# A helical minibinder against a Pseudoalteromonas DUF4325 protein

The starting design was a 93-residue minibinder that laid its second and third helices across a DUF4325 domain-containing protein from an unclassified Pseudoalteromonas. All structures and effects on binding here were computed predictions, not measurements.

Target sequence: MFKKLSKDFSKIPFGRSKIDGKDNGTKFREVHLRKWVSDCLASDEHLELDLNDLDIPMTSSFMEESFGGLIRFGYVEKADLLRILKLKSDDMSYIYEINEYISNAIQDPSAIKYDM

Starting binder sequence: SDEAIEKFREAAEEVKERIDEDEEELESDDFGDDILERIVKEMEGALLKKKLFEAAEKSGSEELKKKAYDLVRKLINVELRLFEKYKEALESV

This is the structural model for those sequences.
């Protein structure tokens, strides 16, 4: 499965909730990323996600809420996500940061989903 | 090159200063919630990480690349702790 963040979601992804911006990490996770991950797990395919061609720098809050949130809300196990997710970025900092957020994430049954 | 090493040192000092600033904010009783200031601060943090990794890559030095990863990990950890502090403040309202 091939997806491009700048085409399939937004050129200006930012923040955690609708208070922060329209194209926020909660919206990306709940409306797009969760389904893509679920479909790839069911079909035993890779999710190839291209992070190039954004109009703004991708920020820590967006990356953590989107990818760390997958683990925090129990949508996917850490090992399965790291196995299926294939990130493409000319900026290596995004790949490093997203992998750190996934690796550090812990499922939290008390976590509250923000408004999209 | 010597130029790439000097650029790395500059970027590393900026990241260390940002870590110190964020640690001070974490210890502060200040509950200011200016969304514009938070947006600007996050954009600056993203640009600092990019600047540091780019300088490390241009240096060709595996030692500087490792130092870049270690510094960015420290910054990421303090940013996560600030997020948890902010989240707790919002939930108490």
């Amino acid at each position: 499965m091939f997806k491009k963040l700048s085409k399939d979601f937004s050129k200006i992804p930012f923040g955690r909730s609708k208070i922060d911006g329209k194209d926020n990490g909660t919206k990306f996770r709940e409306v797009h990323l969760r389904k893509w991950v679920s479909d790839c797990l069911a079909s035993d395919e890779h999710l190839e996600l291209d992070l190039n061609d954004l109009d703004i720098p991708m920020t820590s809050s967006f990356m953590e809420e989107s990818f760390g949130g997958l683990i925090r809300f129990g949508y996917v196990e850490k090992a399965d996500l790291l196995r299926i997710l294939k990130l493409k970025s000319d900026d290596m900092s995004y790949i490093y940061e997203i992998n750190e957020y996934i690796s550090n994430a812990i499922q939290d049954p008390s976590a509250i989903k923000y408004d999209m | 090159s010597d130029e790439a090493i000097e650029k790395f040192r500059e970027a590393a000092e900026e990241v260390k200063e940002r870590i110190d600033e964020d640690e001070e904010e974490l210890e502060s009783d200040d509950f200011g919630d200016d969304i514009l200031e938070r947006i600007v601060k996050e954009m600056e943090g993203a640009l600092l990480k990019k600047k540091l990794f780019e300088a490390a890559e241009k240096s060709g030095s595996e030692e500087l690349k490792k130092k870049a990863y270690d510094l960015v990990r420290k910054l990421i950890n303090v940013e996560l702790r600030l997020f948890e502090k902010y989240k707790e403040a919002l939930e108490s309202v």

On binder helix 2, I39, M43 and L47 covered a hydrophobic patch formed by target loop residues F14, I56 and P57. Binder E42 hydrogen-bonded to target T59 and S61, K49 paired with target E97, and F53 rested on target S93 and Y96. Helix 3 ran alongside, from Y69 on target Y96, past I76 and L80 on target Y101, to F83 on target R16. Each variant was made from, and compared with, the best design so far, called the parent.

## Target Y96 and the loop around P57

E57K+Y69R changed a helix 2 glutamate with no lasting target contact and the helix 3 tyrosine that lay against target Y96. The variant's predicted grip on the target was tighter than before. R69 stayed against Y96 and added a backbone hydrogen bond with it, while K57 just brushed target D90. The added bond, or more positive charge near an acidic surface, may have helped. Both mutations were carried forward.

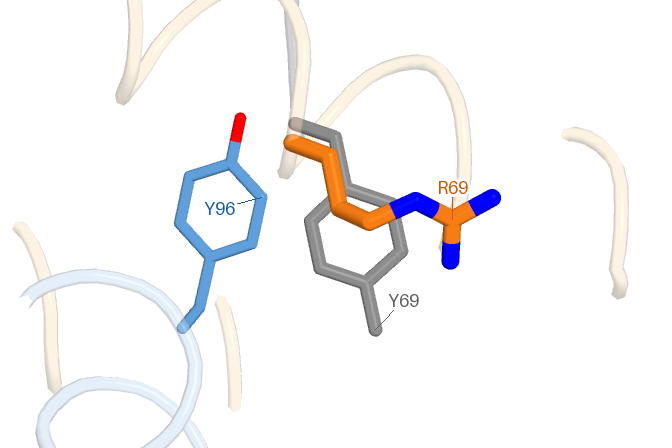
Y69R beside target Y96, with the old side chain gray, the new one orange and target residues blue. The close-ups each come from a single predicted structure, whose polar contacts are dashed; the discussion ignores those that don't recur across predictions.

E42F replaced the helix 2 glutamate that sat against target T59 and hydrogen-bonded to target S61, including its backbone. Set against the parent, its predicted binding was far inferior. The binder could not be placed reliably, but a phenyl ring cannot reproduce those hydrogen bonds, which suggested that this site needed a polar partner.

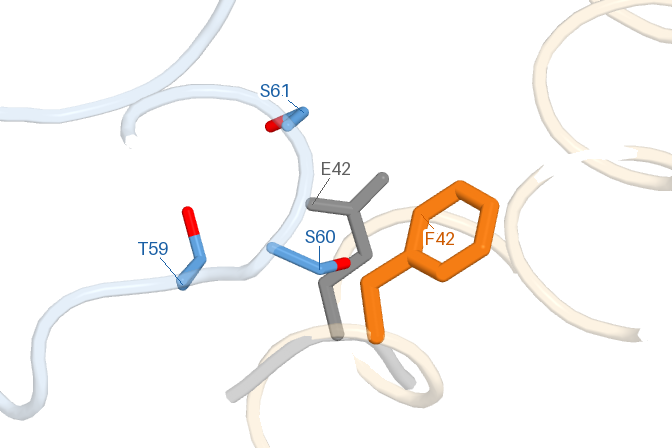
E42F laid onto the parent's pose, near target T59, S60 and S61.

A46F+L80V enlarged a helix 2 alanine that grazed target P57, M58 and T59, and shortened the helix 3 leucine lying on target E64 and Y101. By the model's reckoning, this was a much weaker binder than the parent. F46 reached target P57, T59, M63 and Y94, but the binder shifted, and V80 only skimmed target R16 and Y114. Despite gains elsewhere, M43 left target F14 and I56, and L47 left target P57. The ring may have levered helix 2 off that patch.

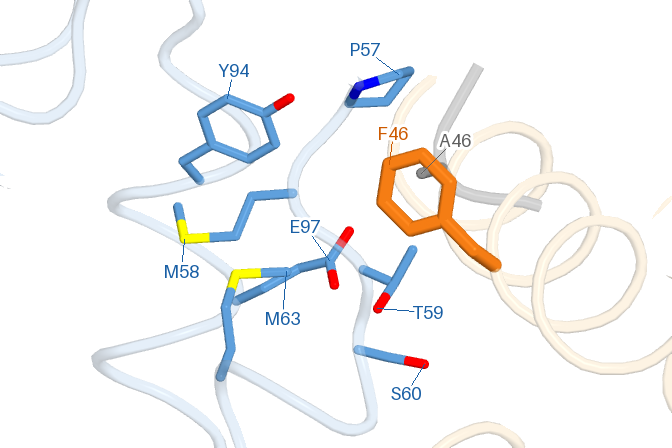
A46F among target P57, M58, T59, M63 and Y94.

L47W+F53Y altered two helix 2 residues, the leucine on target P57 and the phenylalanine on target S93 and Y96. The modelled grip was far looser than before. W47 found no stable partner, Y53 scarcely reached S93, and K49 lost its salt bridge to target E97, although contacts appeared elsewhere. One or both larger side chains probably unsettled the seating of the helix.

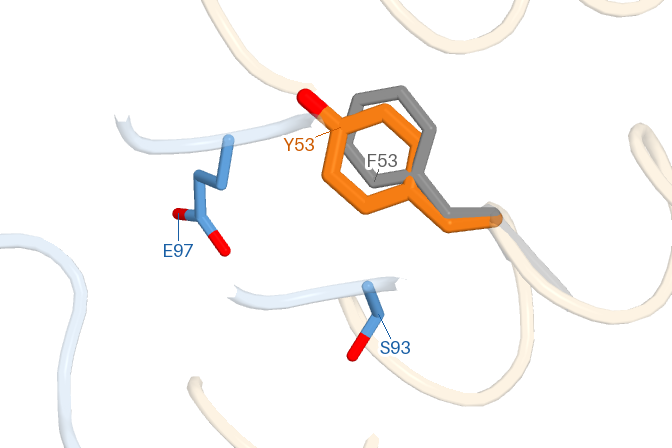
F53Y near target S93 and E97, with the parent binder laid onto the new pose.

## The target helix at E97 and E100

E54K+I76T reversed a helix 2 charge that had no persistent partner and replaced the helix 3 isoleucine nestled against target E97, E100 and Y101. Compared with the parent, its computed binding was inferior. K54 remained unengaged, while T76 hydrogen-bonded to E97 and kept touching Y101. The new bond perhaps failed to repay the lost packing, though the two mutations were not separated.

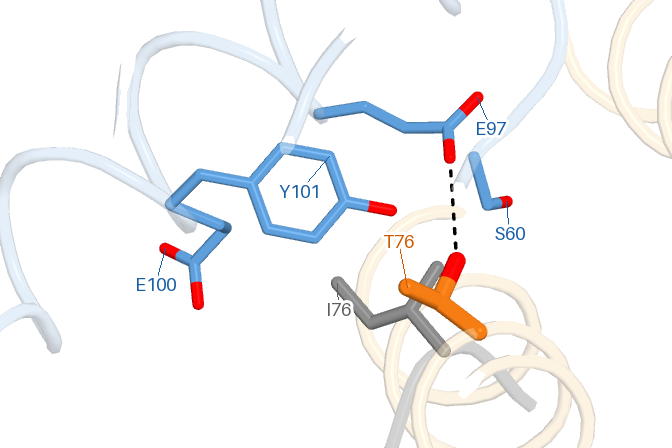
I76T with target S60, E97, E100 and Y101.

R73V removed the helix 3 arginine that hydrogen-bonded to target Y96 and formed a salt bridge with target E100. The model judged it a much weaker binder than the parent. Valine still touched E100 but could make neither polar interaction, and the hydrogen bonds from R69 to target Y96 and E79 to target S60 also disappeared. Arginine's reach and charge apparently supported a wider polar network.

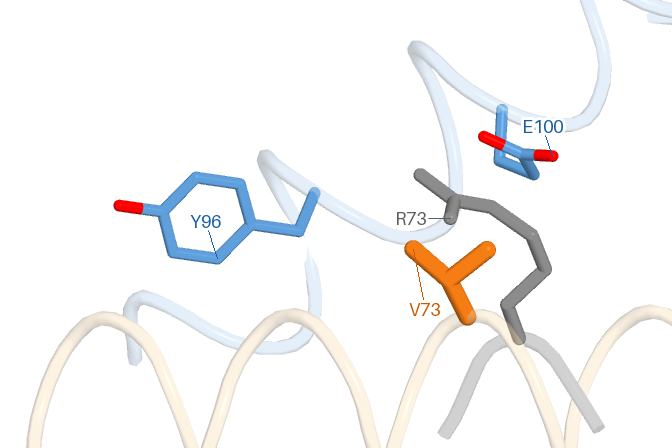
R73V facing target Y96 and E100.

## The target loops at T59 and I19

A46V+L80V put valine in place of both the alanine beside target P57, M58 and T59 and the leucine on target E64 and Y101. Its expected grip was much looser than the parent's. V46 met T59 and V80 retained only Y101, while R73 and E79 lost their hydrogen bonds to target Y96 and S60, respectively. Crowding at binder position 46 was plausible, but L80V, shared with the A46F variant, could have explained both results.

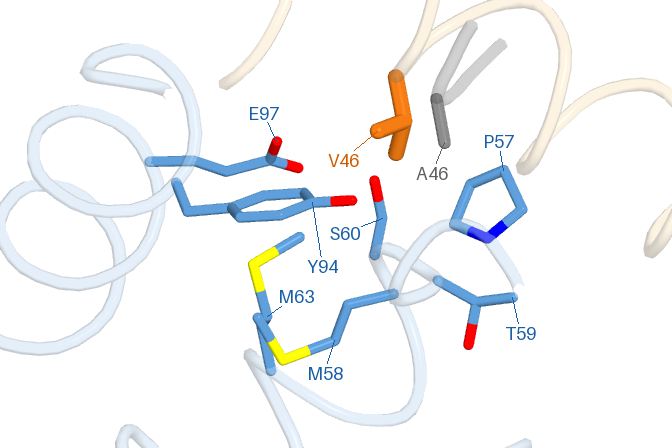
A46V beside target P57, M58, T59 and S60.

I35N+L47A changed two hydrophobic residues on helix 2, which had rested on target I19 and P57, respectively. Against the parent, predicted binding proved far inferior. No dependable binding arrangement emerged. Making one side chain polar and trimming the other presumably removed too much nonpolar contact with the loops.

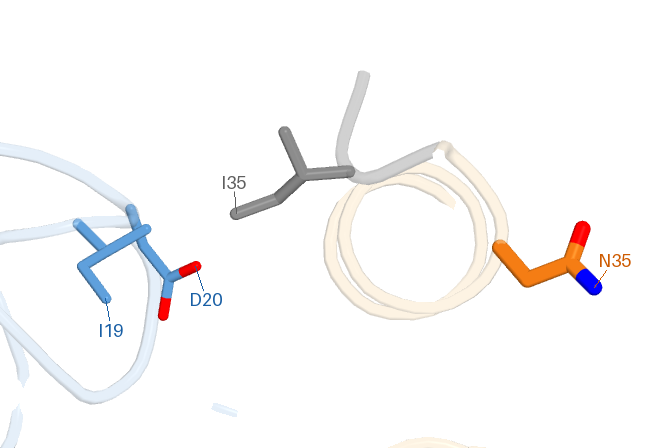
I35N superimposed on the parent's pose, near target I19 and D20.

A46W+R73K replaced the alanine next to target P57, M58 and T59, along with the arginine bonded to target Y96 and E100. In the model's estimate, this variant bound far more weakly than the parent. Its placement was too uncertain to read contacts from. Tryptophan may have been too large for the space, and lysine, though still positive, lacks arginine's spread of hydrogen-bond donors.

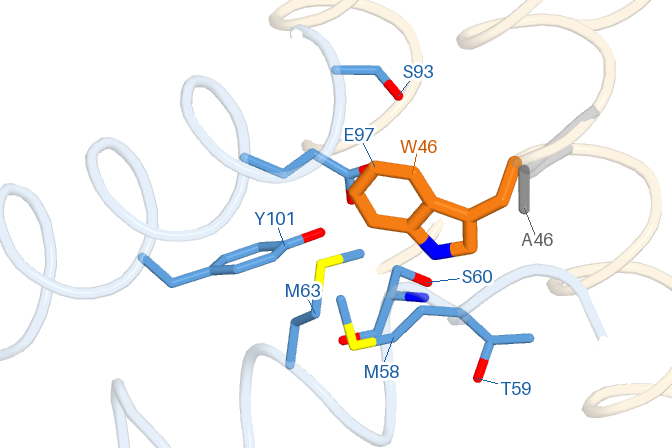
A46W laid onto the parent's pose, among target M58, T59, S60, M63 and E97.

## Around target R16 and Y101

F83E put a carboxylate on helix 3 where a phenyl ring had leaned on target R16 and Y114. The predicted grip was tighter than before. E83 still lay along R16 and now formed a salt bridge with it, and K49 gained a hydrogen bond to target S60. Charge pairing was the likely benefit of this single mutation, and the variant became the parent.

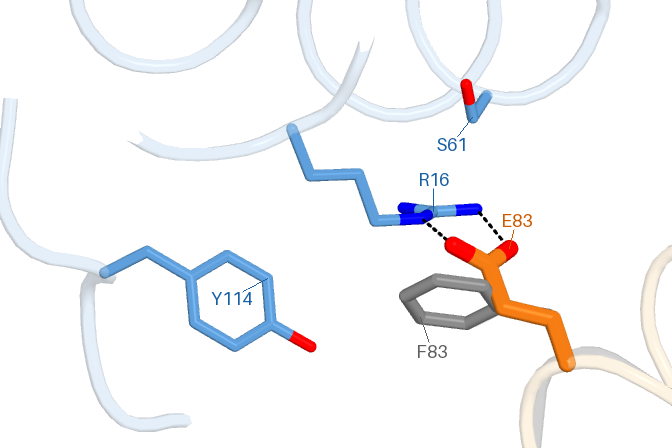
F83E with target R16, S61 and Y114.

I39F+L80M exchanged the helix 2 isoleucine on target F14 and the helix 3 leucine on target E64 and Y101 for other hydrophobic residues. Set beside the parent, its computed binding was essentially indistinguishable. Both new side chains kept the same partners, suggesting some freedom of shape as long as those surfaces stayed covered. The mutations were not kept.

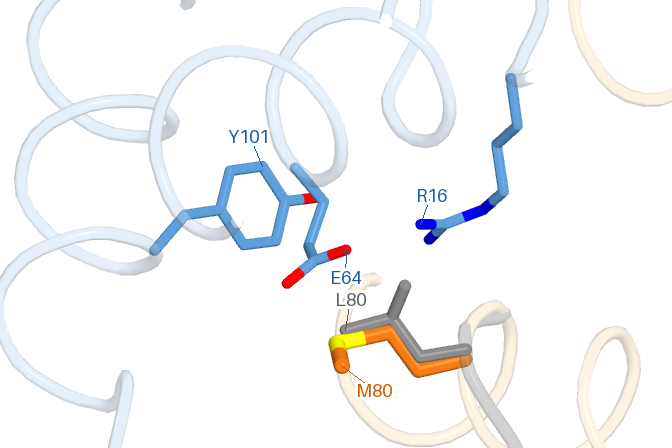
L80M near target R16, E64 and Y101.

L80H+E83R replaced that same leucine on target E64 and Y101 and reversed the charge paired with target R16. By the model's reckoning, it was a far weaker binder than the parent. H80 held no consistent contact, R83 put a positive charge next to R16, and K87 lost a hydrogen bond to target Y114. Repulsion and lost packing could both have contributed.

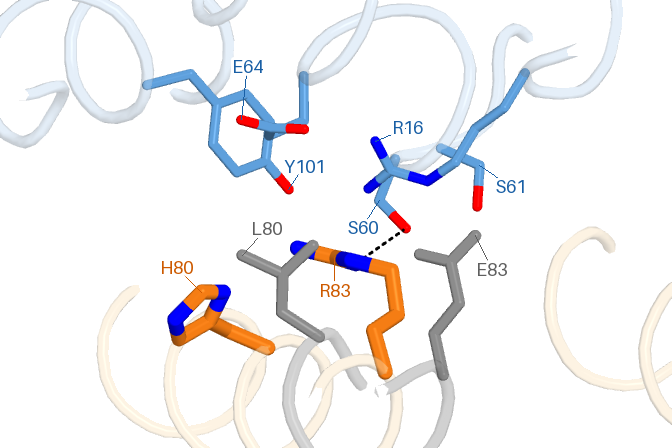
L80H+E83R with target R16, S60, S61, E64 and Y101.

K87E reversed a helix 3 lysine that hydrogen-bonded to target Y114 and sat near the like charge of target R16. The modelled grip was about as tight as before. E87 kept a hydrogen bond to Y114 but made no salt bridge with R16, so the repulsion it relieved was probably minor. The parent stayed unchanged.

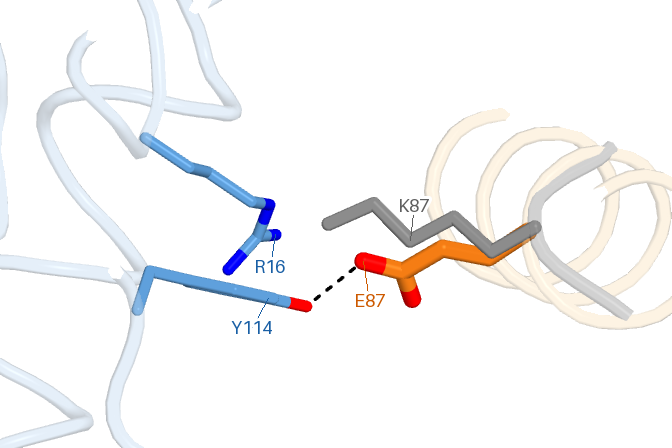
K87E beside target R16 and Y114.

K58A+I76K removed a helix 2 lysine with no regular target contact and introduced one on helix 3, where isoleucine had touched target E97 and Y101. Weighed against the parent, its predicted binding was superior. A58 stayed out of the interface, while K76 lay along target E97, E100 and Y101 and formed a salt bridge with E100. F53 also gained contact with target M92, and L80 with target S60. Unlike threonine, lysine plausibly preserved the packing with its long stem while adding a complementary charge, although K58A may have contributed. Both mutations passed into the parent.

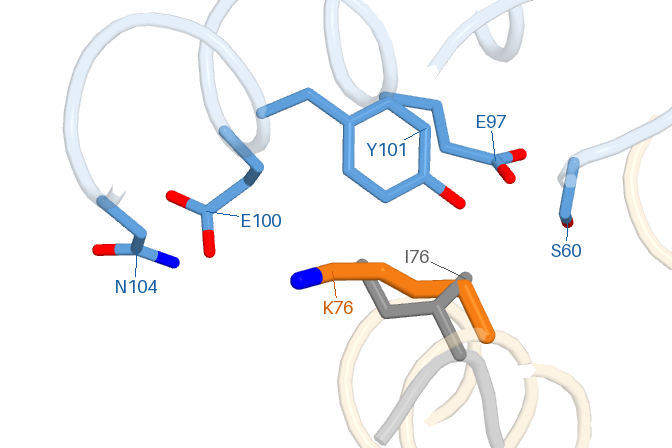
I76K among target E97, E100, Y101 and N104.

K87E+S92A changed the lysine near target R16 together with a serine at the end of helix 3 that had no lasting target partner. The model rated it a much weaker binder than the parent. E87 only grazed target Y114, A92 remained unengaged, and L80 lost contact with target S60. These small changes did not explain so large a drop. K87E alone had been neutral in a different parent, so S92A could not simply be blamed.

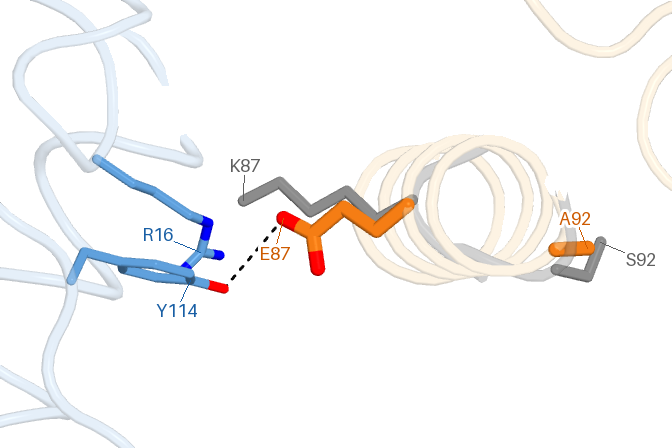
K87E+S92A, shown with target R16 and Y114.

## Between target S60 and the S93 helix

K49Y+F53N replaced the helix 2 lysine linking target S60 and E97 and the phenylalanine covering target M92, S93 and Y96. The expected grip was far looser than before. The prediction gave no trustworthy placement, perhaps because a salt bridge and a broad aromatic contact had been removed from neighboring helical turns.

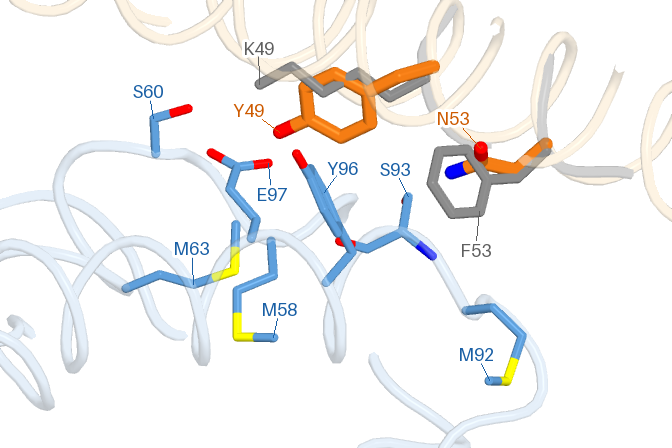
K49Y+F53N overlaid on the parent's pose, with target S60, M92, S93, Y96 and E97.

F53Q+L80F took the ring off target M92, S93 and Y96 and added one where leucine had fitted against target S60, E64 and Y101. Next to the parent, its computed binding was far inferior. Q53 only brushed S93, F80 made glancing contact with target R16 and E64, and K49 lost its salt bridge to target E97. Although I35 and E42 gained contacts, neither new side chain appeared to fit its site.

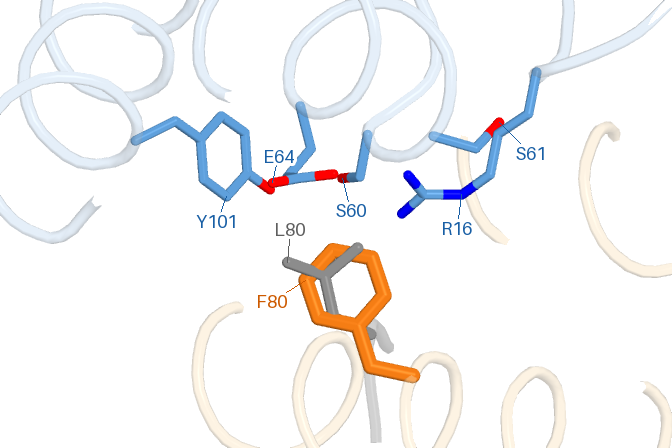
L80F near target R16, S60, E64 and Y101.

K49N+L80V shortened both the lysine bridging target S60 and E97 and the leucine on target S60, E64 and Y101. By the model's account, it bound much more weakly than the parent. N49 made only a hydrogen bond to E97, and V80 had no stable contact. K57 picked up target M92, but F53 lost it, V72 left target Y96, and R69 lost its backbone hydrogen bond there. The shorter side chains probably lacked the necessary reach.

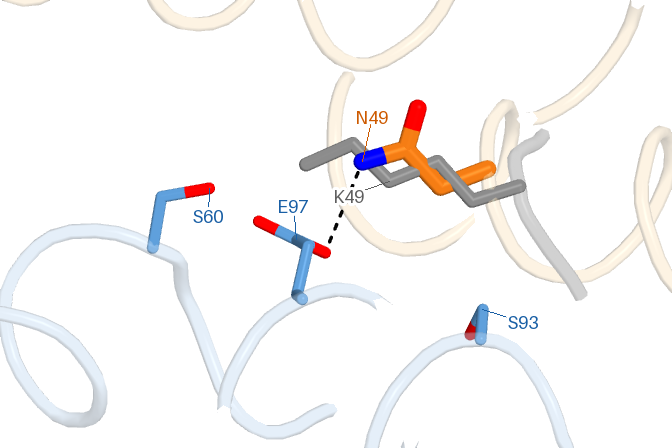
K49N with target S60, S93 and E97.

## The interface as a whole

The best design was the starting binder with E57K+K58A+Y69R+I76K+F83E. It was predicted to bind far better than the start, with a confidently modelled interface.

Final binder sequence: SDEAIEKFREAAEEVKERIDEDEEELESDDFGDDILERIVKEMEGALLKKKLFEAAKASGSEELKKKARDLVRKLKNVELRLEEKYKEALESV

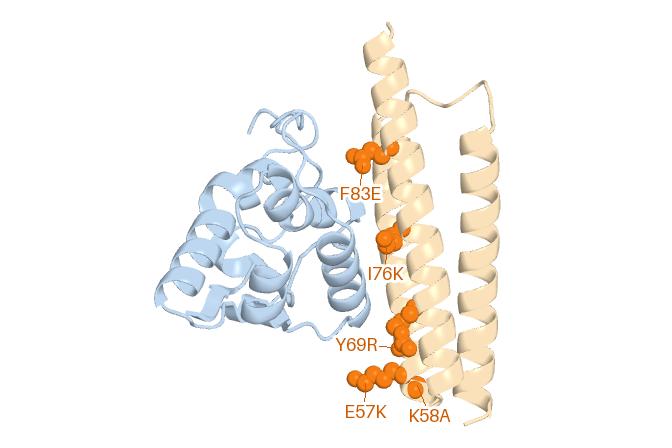
The final complex, with the target pale blue, the binder pale orange and side chains that differ from the start as orange spheres.

The predictions favored charges matched locally to the target. That meant long, positive binder side chains along the Y96, E97 and E100 face (K49, R69, R73 and K76), glutamate at binder position 83 opposite target R16, and E42 as a hydrogen-bonding partner for target S61. Single mutations supported E42, R73 and E83 directly, while the evidence for the others came from pairs.

They also favored close-fitting hydrophobic residues: I39, M43 and L47 over the target F14 and P57 patch, phenylalanine at binder position 53 against target M92, S93 and Y96, and leucine at position 80 against target E64 and Y101. I39F+L80M was tolerated.

The predictions argued against nonpolar replacements for E42 or R73. With the caution due to paired mutations, they also disfavored enlarging A46, replacing L47, K49 or F53, putting valine, histidine or phenylalanine at binder position 80, and facing target R16 with a positive charge at position 83.